Researcher: The target is an AAA family ATPase from Alcanivorax, possibly a single domain of it. The site is mostly helical, with contributions from a strand and nearby loops.

The target sequence is: MAELYAFAGLPGVGKTTLAIALAQRTGATYLRVDAVEQGLRNTCGLAIHAEGYELAAYMATDCLKQGLSVICDSCNTVAASRVGWQQAADAAGAACINIEVICSDAEEHRRRVVARTSSLPGLIVPTWSAVQAREYETWSVPVIRIDTAGRPAQACSEELFANLGV

The starting minibinder, 82 residues long, is: SLSEAEIAALSADELKEEIEKTRREFRRLRRKFRSGEISPDDEAARKELISILKQLVSLIVAAIARGILKPSQSLDIEILFQ

Here is the predicted structure of the unmutated complex.
Amino acid sequence: MAELYAFAGLPGVGKTTLAIALAQRTGATYLRVDAVEQGLRNTCGLAIHAEGYELAAYMATDCLKQGLSVICDSCNTVAASRVGWQQAADAAGAACINIEVICSDAEEHRRRVVARTSSLPGLIVPTWSAVQAREYETWSVPVIRIDTAGRPAQACSEELFANLGV
Amino acid sequence: SLSEAEIAALSADELKEEIEKTRREFRRLRRKFRSGEISPDDEAARKELISILKQLVSLIVAAIARGILKPSQSLDIEILFQ
């Protein structure tokens, strides 16, 4: 049965590394929301409101309806986006599995944010102050939590795989 | 725009042809945005852009599911916006 893996995490926590590892492990389709948004900006000069998220949710549902599991890589920090991913999975009759990635060591998290560069042409990475100011709502539904502080990427991915049974 | 059932009924060659037709529609609209013929704030044009991209997604995802296309790890960058 196809599944939607909804990642969540502030910039710099190691979310994308784990999402890619899961894609490689499972063969699930990897969907990076900020890449969709940047593609719309680069292609048409659009000031992006909801169109990137709307397209990304459509892509996720369509993958699931075709029997393809999908990994949704976005910050996913507020209830509105989390409900949106659940609704995308529900539209396909698929499960939505929430995966929160954190870095509990604030100094390590800061260093990662400051050192970041973007692989996406034109995408501006946030400053540490912007990351600290980012609204992040508490979870009201089940979520698998992976803490990357002080741990190599492989250890984190193995913990994730064990939690998912993959 | 084609329904899920209409896409499922396409042969492999027809599916590939429909992908290319839809890409041409996308590129035509993209040129209008880039030339300034259409304002980025034109809501009808923005909705048409998203509709064309949704159609393209449906066709590409169907091709991947049927083994006609080999997926990249990202559908959004390498396939969708060409």

Modeller: All structures and binding effects we discuss are computed, not measured.

Researcher: Binder Lys54, in helix 3, lies against target Tyr58 and forms a salt bridge with target Glu54. What does Lys54Arg do?

Modeller: It is computed to be neutral, so the starting design remains our baseline. Arginine keeps the tyrosine contact without the salt bridge, suggesting that the bridge contributes little.

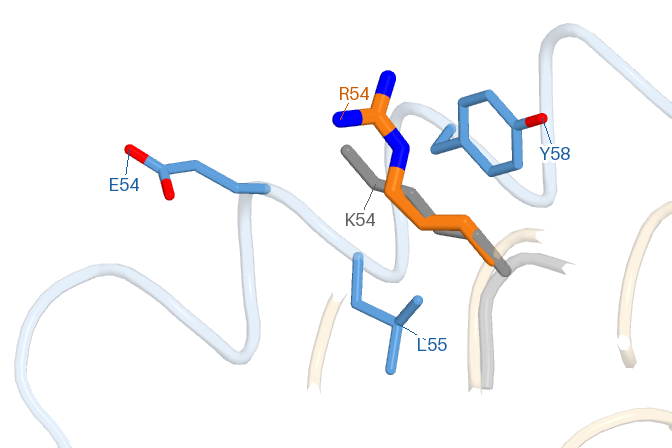
Lys54Arg, with the old side chain gray, the new one orange, and target Glu54, Leu55 and Tyr58 blue. Throughout, dashed lines are the polar contacts of just the one model drawn; the description keeps to bonds found in a majority of the models.

Researcher: In helix 2, binder Phe33 touches target Cys44. What about Phe33Asp?

Modeller: That is a predicted loss. Aspartate finds no stable contact, probably because a short, charged group cannot replace the ring's nonpolar packing. Binder Arg34 also loses its hydrogen bond, and binder Lys54 its salt bridge.

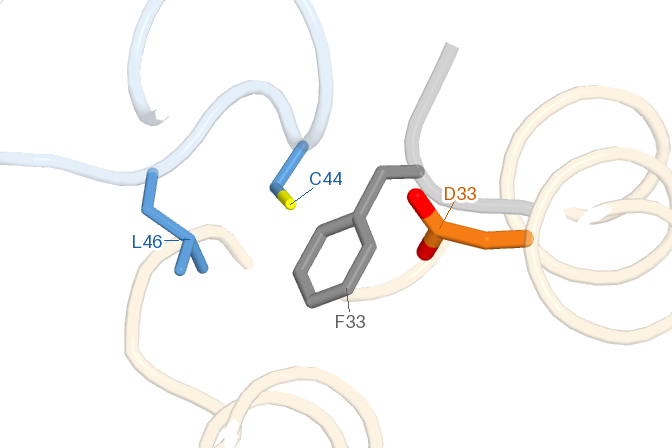
Phe33Asp beside target Cys44 and Leu46.

Researcher: And Lys54Met, removing the charge that pairs with target Glu54?

Modeller: The prediction hardly moves. Methionine rests against target Leu55 and Tyr58, so nonpolar contact seems an adequate substitute.

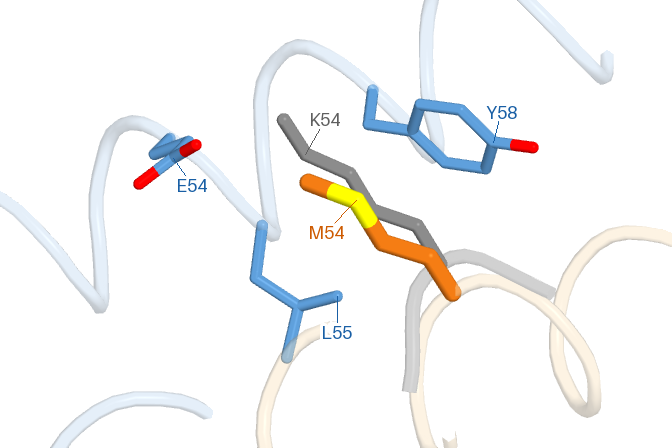
Lys54Met with target Glu54, Leu55 and Tyr58.

Researcher: Binder Arg34, in helix 2, hydrogen-bonds to the backbone of target Asn42. How does Arg34Asn fare?

Modeller: This candidate is computed to be level with the baseline. Asparagine only grazes target Thr43, while binder Phe81 gains contact with target Val36. The hydrogen bond appears dispensable.

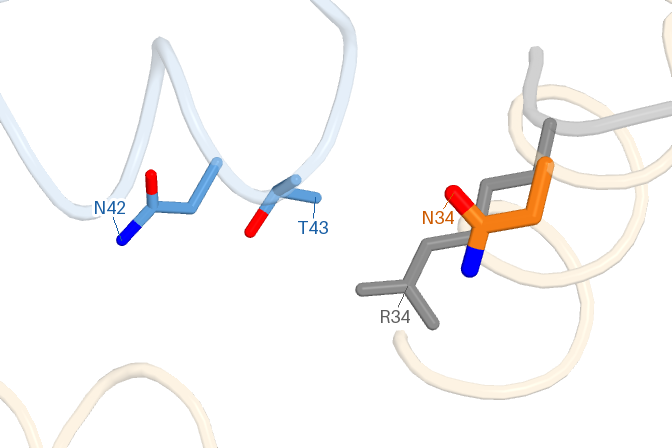
Arg34Asn near target Asn42 and Thr43.

Researcher: Binder Ile50, in helix 3, sits against target Leu40 and Glu51. What follows from Ile50Met?

Modeller: A predicted gain, and this candidate becomes the baseline. Methionine leaves target Leu40, keeps Glu51 and reaches Glu54 and Leu55. Its longer, flexible chain probably fits better along that target helix.

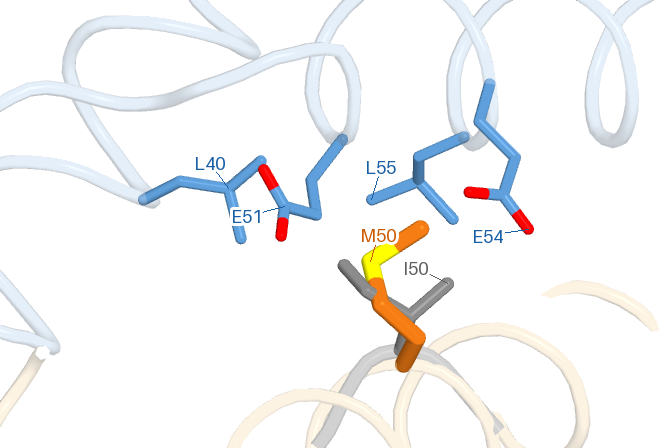
Ile50Met among target Leu40, Glu51, Glu54 and Leu55.

Researcher: Binder Ala62, also in helix 3, has no consistent target contact. What about Ala62Val?

Modeller: No real change is predicted. Valine touches target Gln66, and binder Glu4 pairs with target Lys65, but these additions apparently count for little.

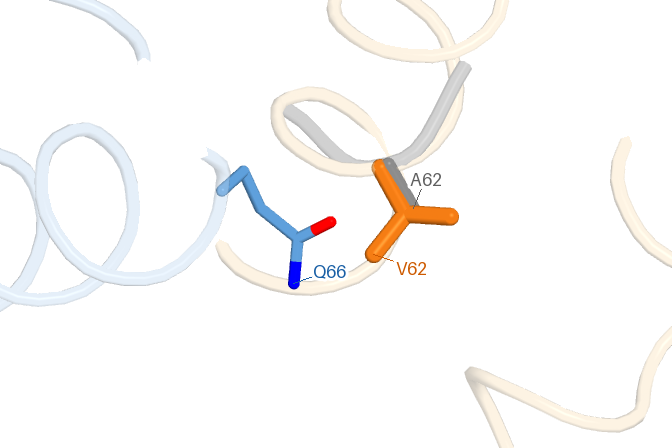
Ala62Val beside target Gln66.

Researcher: Lys54Tyr puts a ring where lysine meets target Glu54 and Tyr58. What happens?

Modeller: It comes out neutral in the prediction. Tyrosine contacts target Leu55 and Tyr58. Binder Phe81 picks up target Val36 while binder Met50 lets go of target Glu54, possibly an even trade.

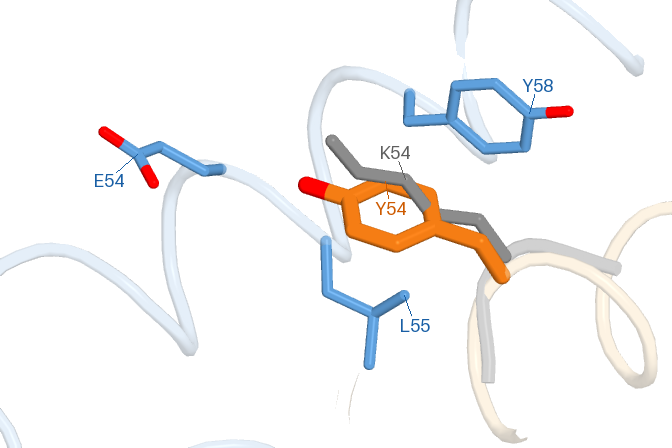
Lys54Tyr with target Glu54, Leu55 and Tyr58.

Researcher: Binder Glu4, in helix 1, brushes target Gln66. What does Glu4Gln do?

Modeller: Predicted binding stays about the same. Glutamine only skims target Asp62 and Gln66, so the position seems peripheral.

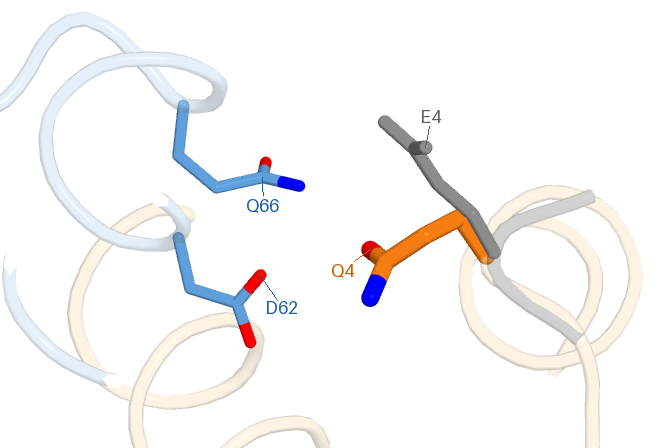
Glu4Gln near target Asp62 and Gln66.

Researcher: Binder Arg30, in helix 2, leans on target Thr43. How about Arg30Leu?

Modeller: That replacement is computed to be unfavorable. Leucine touches target Thr43 and Cys44. Other contacts appear, but binder Phe33 loses target Cys44 and binder Ile64 loses target Leu68. The branched side chain may shift the surrounding fit, though the contacts give no clear cause.

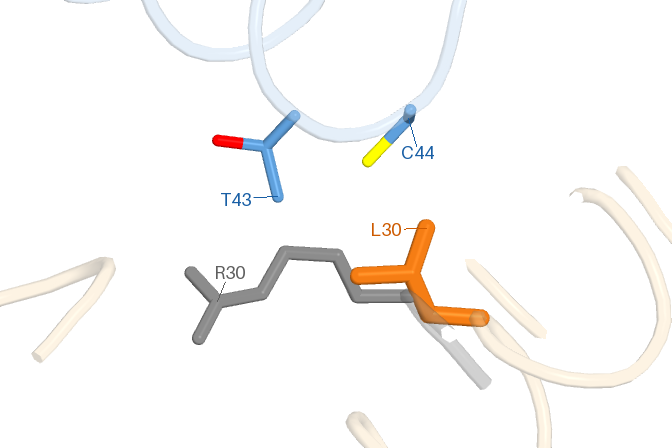
Arg30Leu beside target Thr43 and Cys44.

Researcher: Binder Leu53, in helix 3, meets target Leu55. What comes of Leu53Arg?

Modeller: A large predicted loss. The binder cannot be placed reliably on the target, so its contacts are unknown. The likely problem is forcing a long, charged side chain into a hydrophobic patch.

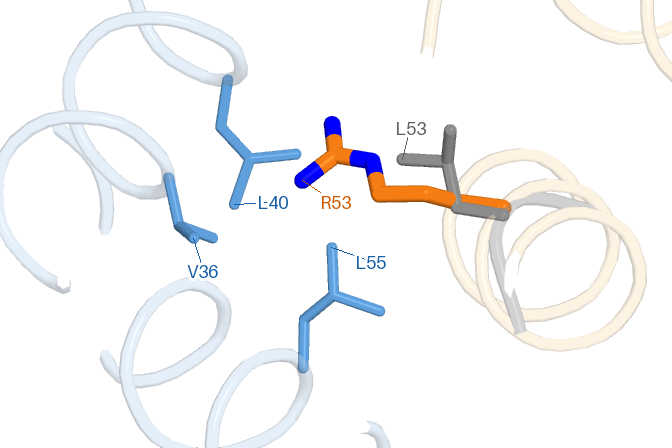
Leu53Arg laid onto the baseline pose, with target Val36, Leu40 and Leu55.

Researcher: Further along that helix, binder Val61 touches target Asp62, Cys63 and Gln66. And Val61Ala?

Modeller: It is computed to be strongly unfavorable. Alanine retains only target Cys63, probably leaving a gap where valine's methyl groups sit. A salt bridge between binder Glu4 and target Lys65 does not compensate.

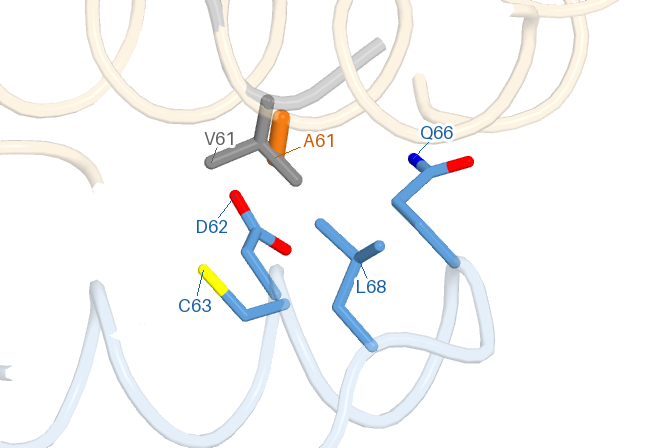
Val61Ala among target Asp62, Cys63, Gln66 and Leu68.

Researcher: Binder Asp76, in helix 4, has no consistent target contact. What does Asp76Ala do?

Modeller: This replacement is computed to be favorable and joins Met50 in the baseline. Alanine nestles against target Ala35 and Val36, and binder Ser74 hydrogen-bonds to the backbone of target Tyr30 and Arg32. Binder Ala65 loses target Gln66, and binder Phe81 loses target Leu40. Removing a carboxylate, which is costly to bury, plausibly lets helix 4 and the preceding loop settle against the target.

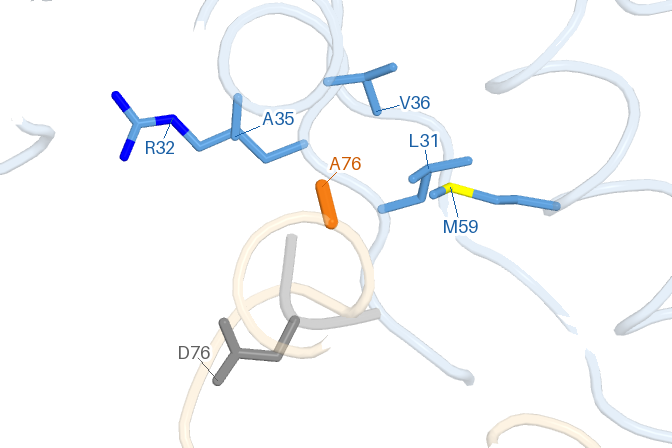
Asp76Ala, with the old binder laid onto the new pose, near target Leu31, Arg32, Ala35, Val36 and Met59.

Researcher: What about Arg30Asn, replacing the binder arginine that rests on target Thr43?

Modeller: The computed result is essentially unchanged. Asparagine keeps that contact. Arginine's charge therefore seems unnecessary, and leucine's predicted loss may reflect its shape or lack of polarity.

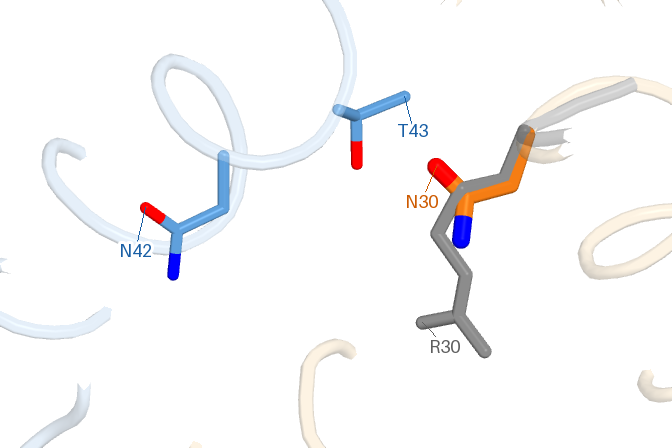
Arg30Asn near target Asn42 and Thr43.

Researcher: And Lys54Gln, where the binder's lysine contacts target Glu54 and Tyr58?

Modeller: Neither gain nor loss is predicted. Glutamine touches just target Tyr58. Every variant here keeps that contact, so it may matter more than the charge.

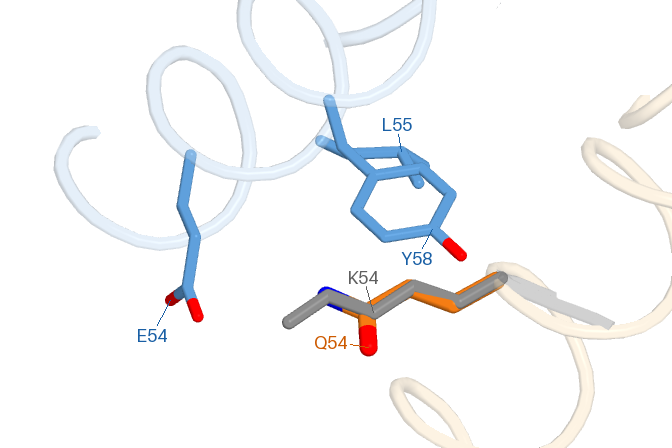
Lys54Gln with target Glu54, Leu55 and Tyr58.

Researcher: Val61His enlarges the binder residue lying against target Asp62, Cys63 and Gln66. How does it fare?

Modeller: The predicted loss is large. Histidine keeps those partners, adds target Met59 and hydrogen-bonds to target Asp62. However, binder Ile64 and Ala65 leave target Leu68, and binder Ser74 loses its bond to target Tyr30. Taken with alanine, this suggests a space sized for valine, where a polar ring disturbs the wider fit.

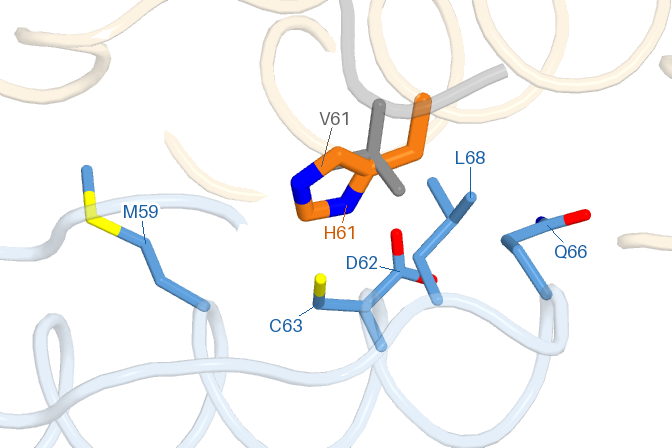
Val61His among target Met59, Asp62, Cys63, Gln66 and Leu68.

Researcher: Binder Glu17, in helix 2, has no consistent target contact. What does Glu17Ala do?

Modeller: It is computed to be neutral. Alanine makes no contact either, presumably because the position is too far from the target.

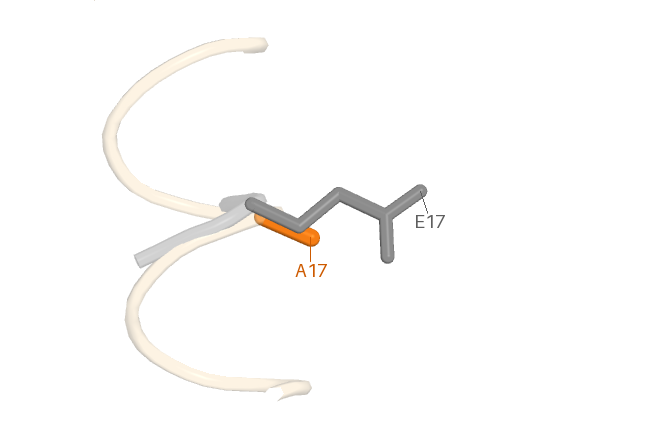
Glu17Ala, with no target residue close enough to draw.

Researcher: Binder Ser58, in helix 3, hydrogen-bonds to target Tyr58. What about Ser58His?

Modeller: The prediction roughly matches the baseline. Histidine bonds to target Asp62 and Gln66 instead, while binder Val61 loses contact with that aspartate. Exchanging polar partners probably brings little net benefit, since each must give up water.

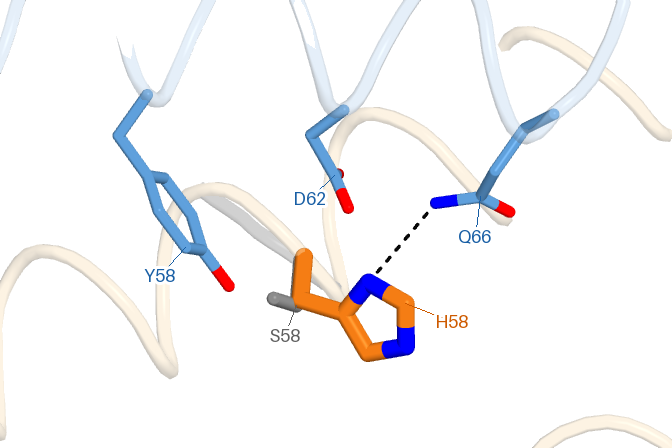
Ser58His beside target Tyr58, Asp62 and Gln66.

Researcher: Which design comes out best overall?

Modeller: The one carrying just Ile50Met and Asp76Ala. It shows a large predicted gain over the start, with a confidently modelled interface.

Its sequence is: SLSEAEIAALSADELKEEIEKTRREFRRLRRKFRSGEISPDDEAARKELMSILKQLVSLIVAAIARGILKPSQSLAIEILFQ

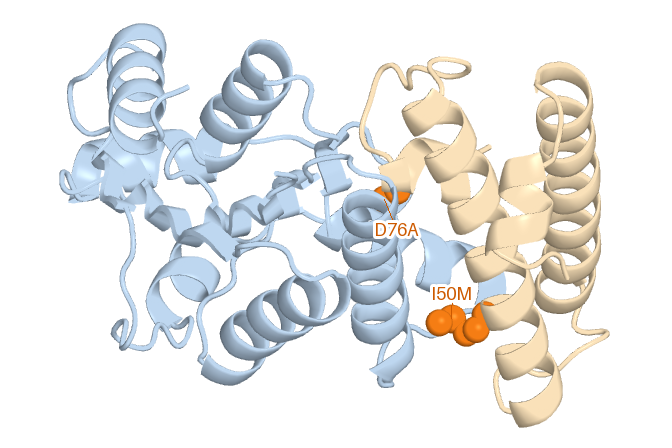
The final complex, with the target pale blue, the binder pale orange, and binder Met50 and Ala76 as orange spheres.

Researcher: So what does this target want from a binder?

Modeller: The predictions favor well-fitted nonpolar side chains along binder helix 3: methionine at 50 reaching target Glu51, Glu54 and Leu55, leucine at 53 against target Leu55, and valine at 61 against target Asp62, Cys63 and Gln66. In helix 4, they favor small, uncharged alanine at 76 against target Ala35 and Val36, with binder Ser74 bonding to the target's strand. In helix 2, they favor keeping binder Phe33 on target Cys44 and a polar residue at 30 by target Thr43.

Binder Val57, Leu75 and Ile79 also cover target Met59, though no candidate tests them. Binder position 54 accepts varied long side chains, and the replacements at 4, 17, 34, 58 and 62 make little computed difference.

The predictions argue against arginine at binder position 53, aspartate at 33 or 76, leucine at 30, and shrinking 61 to alanine or enlarging it to histidine. They favor a side chain that suits its space over one that merely adds hydrogen bonds or salt bridges.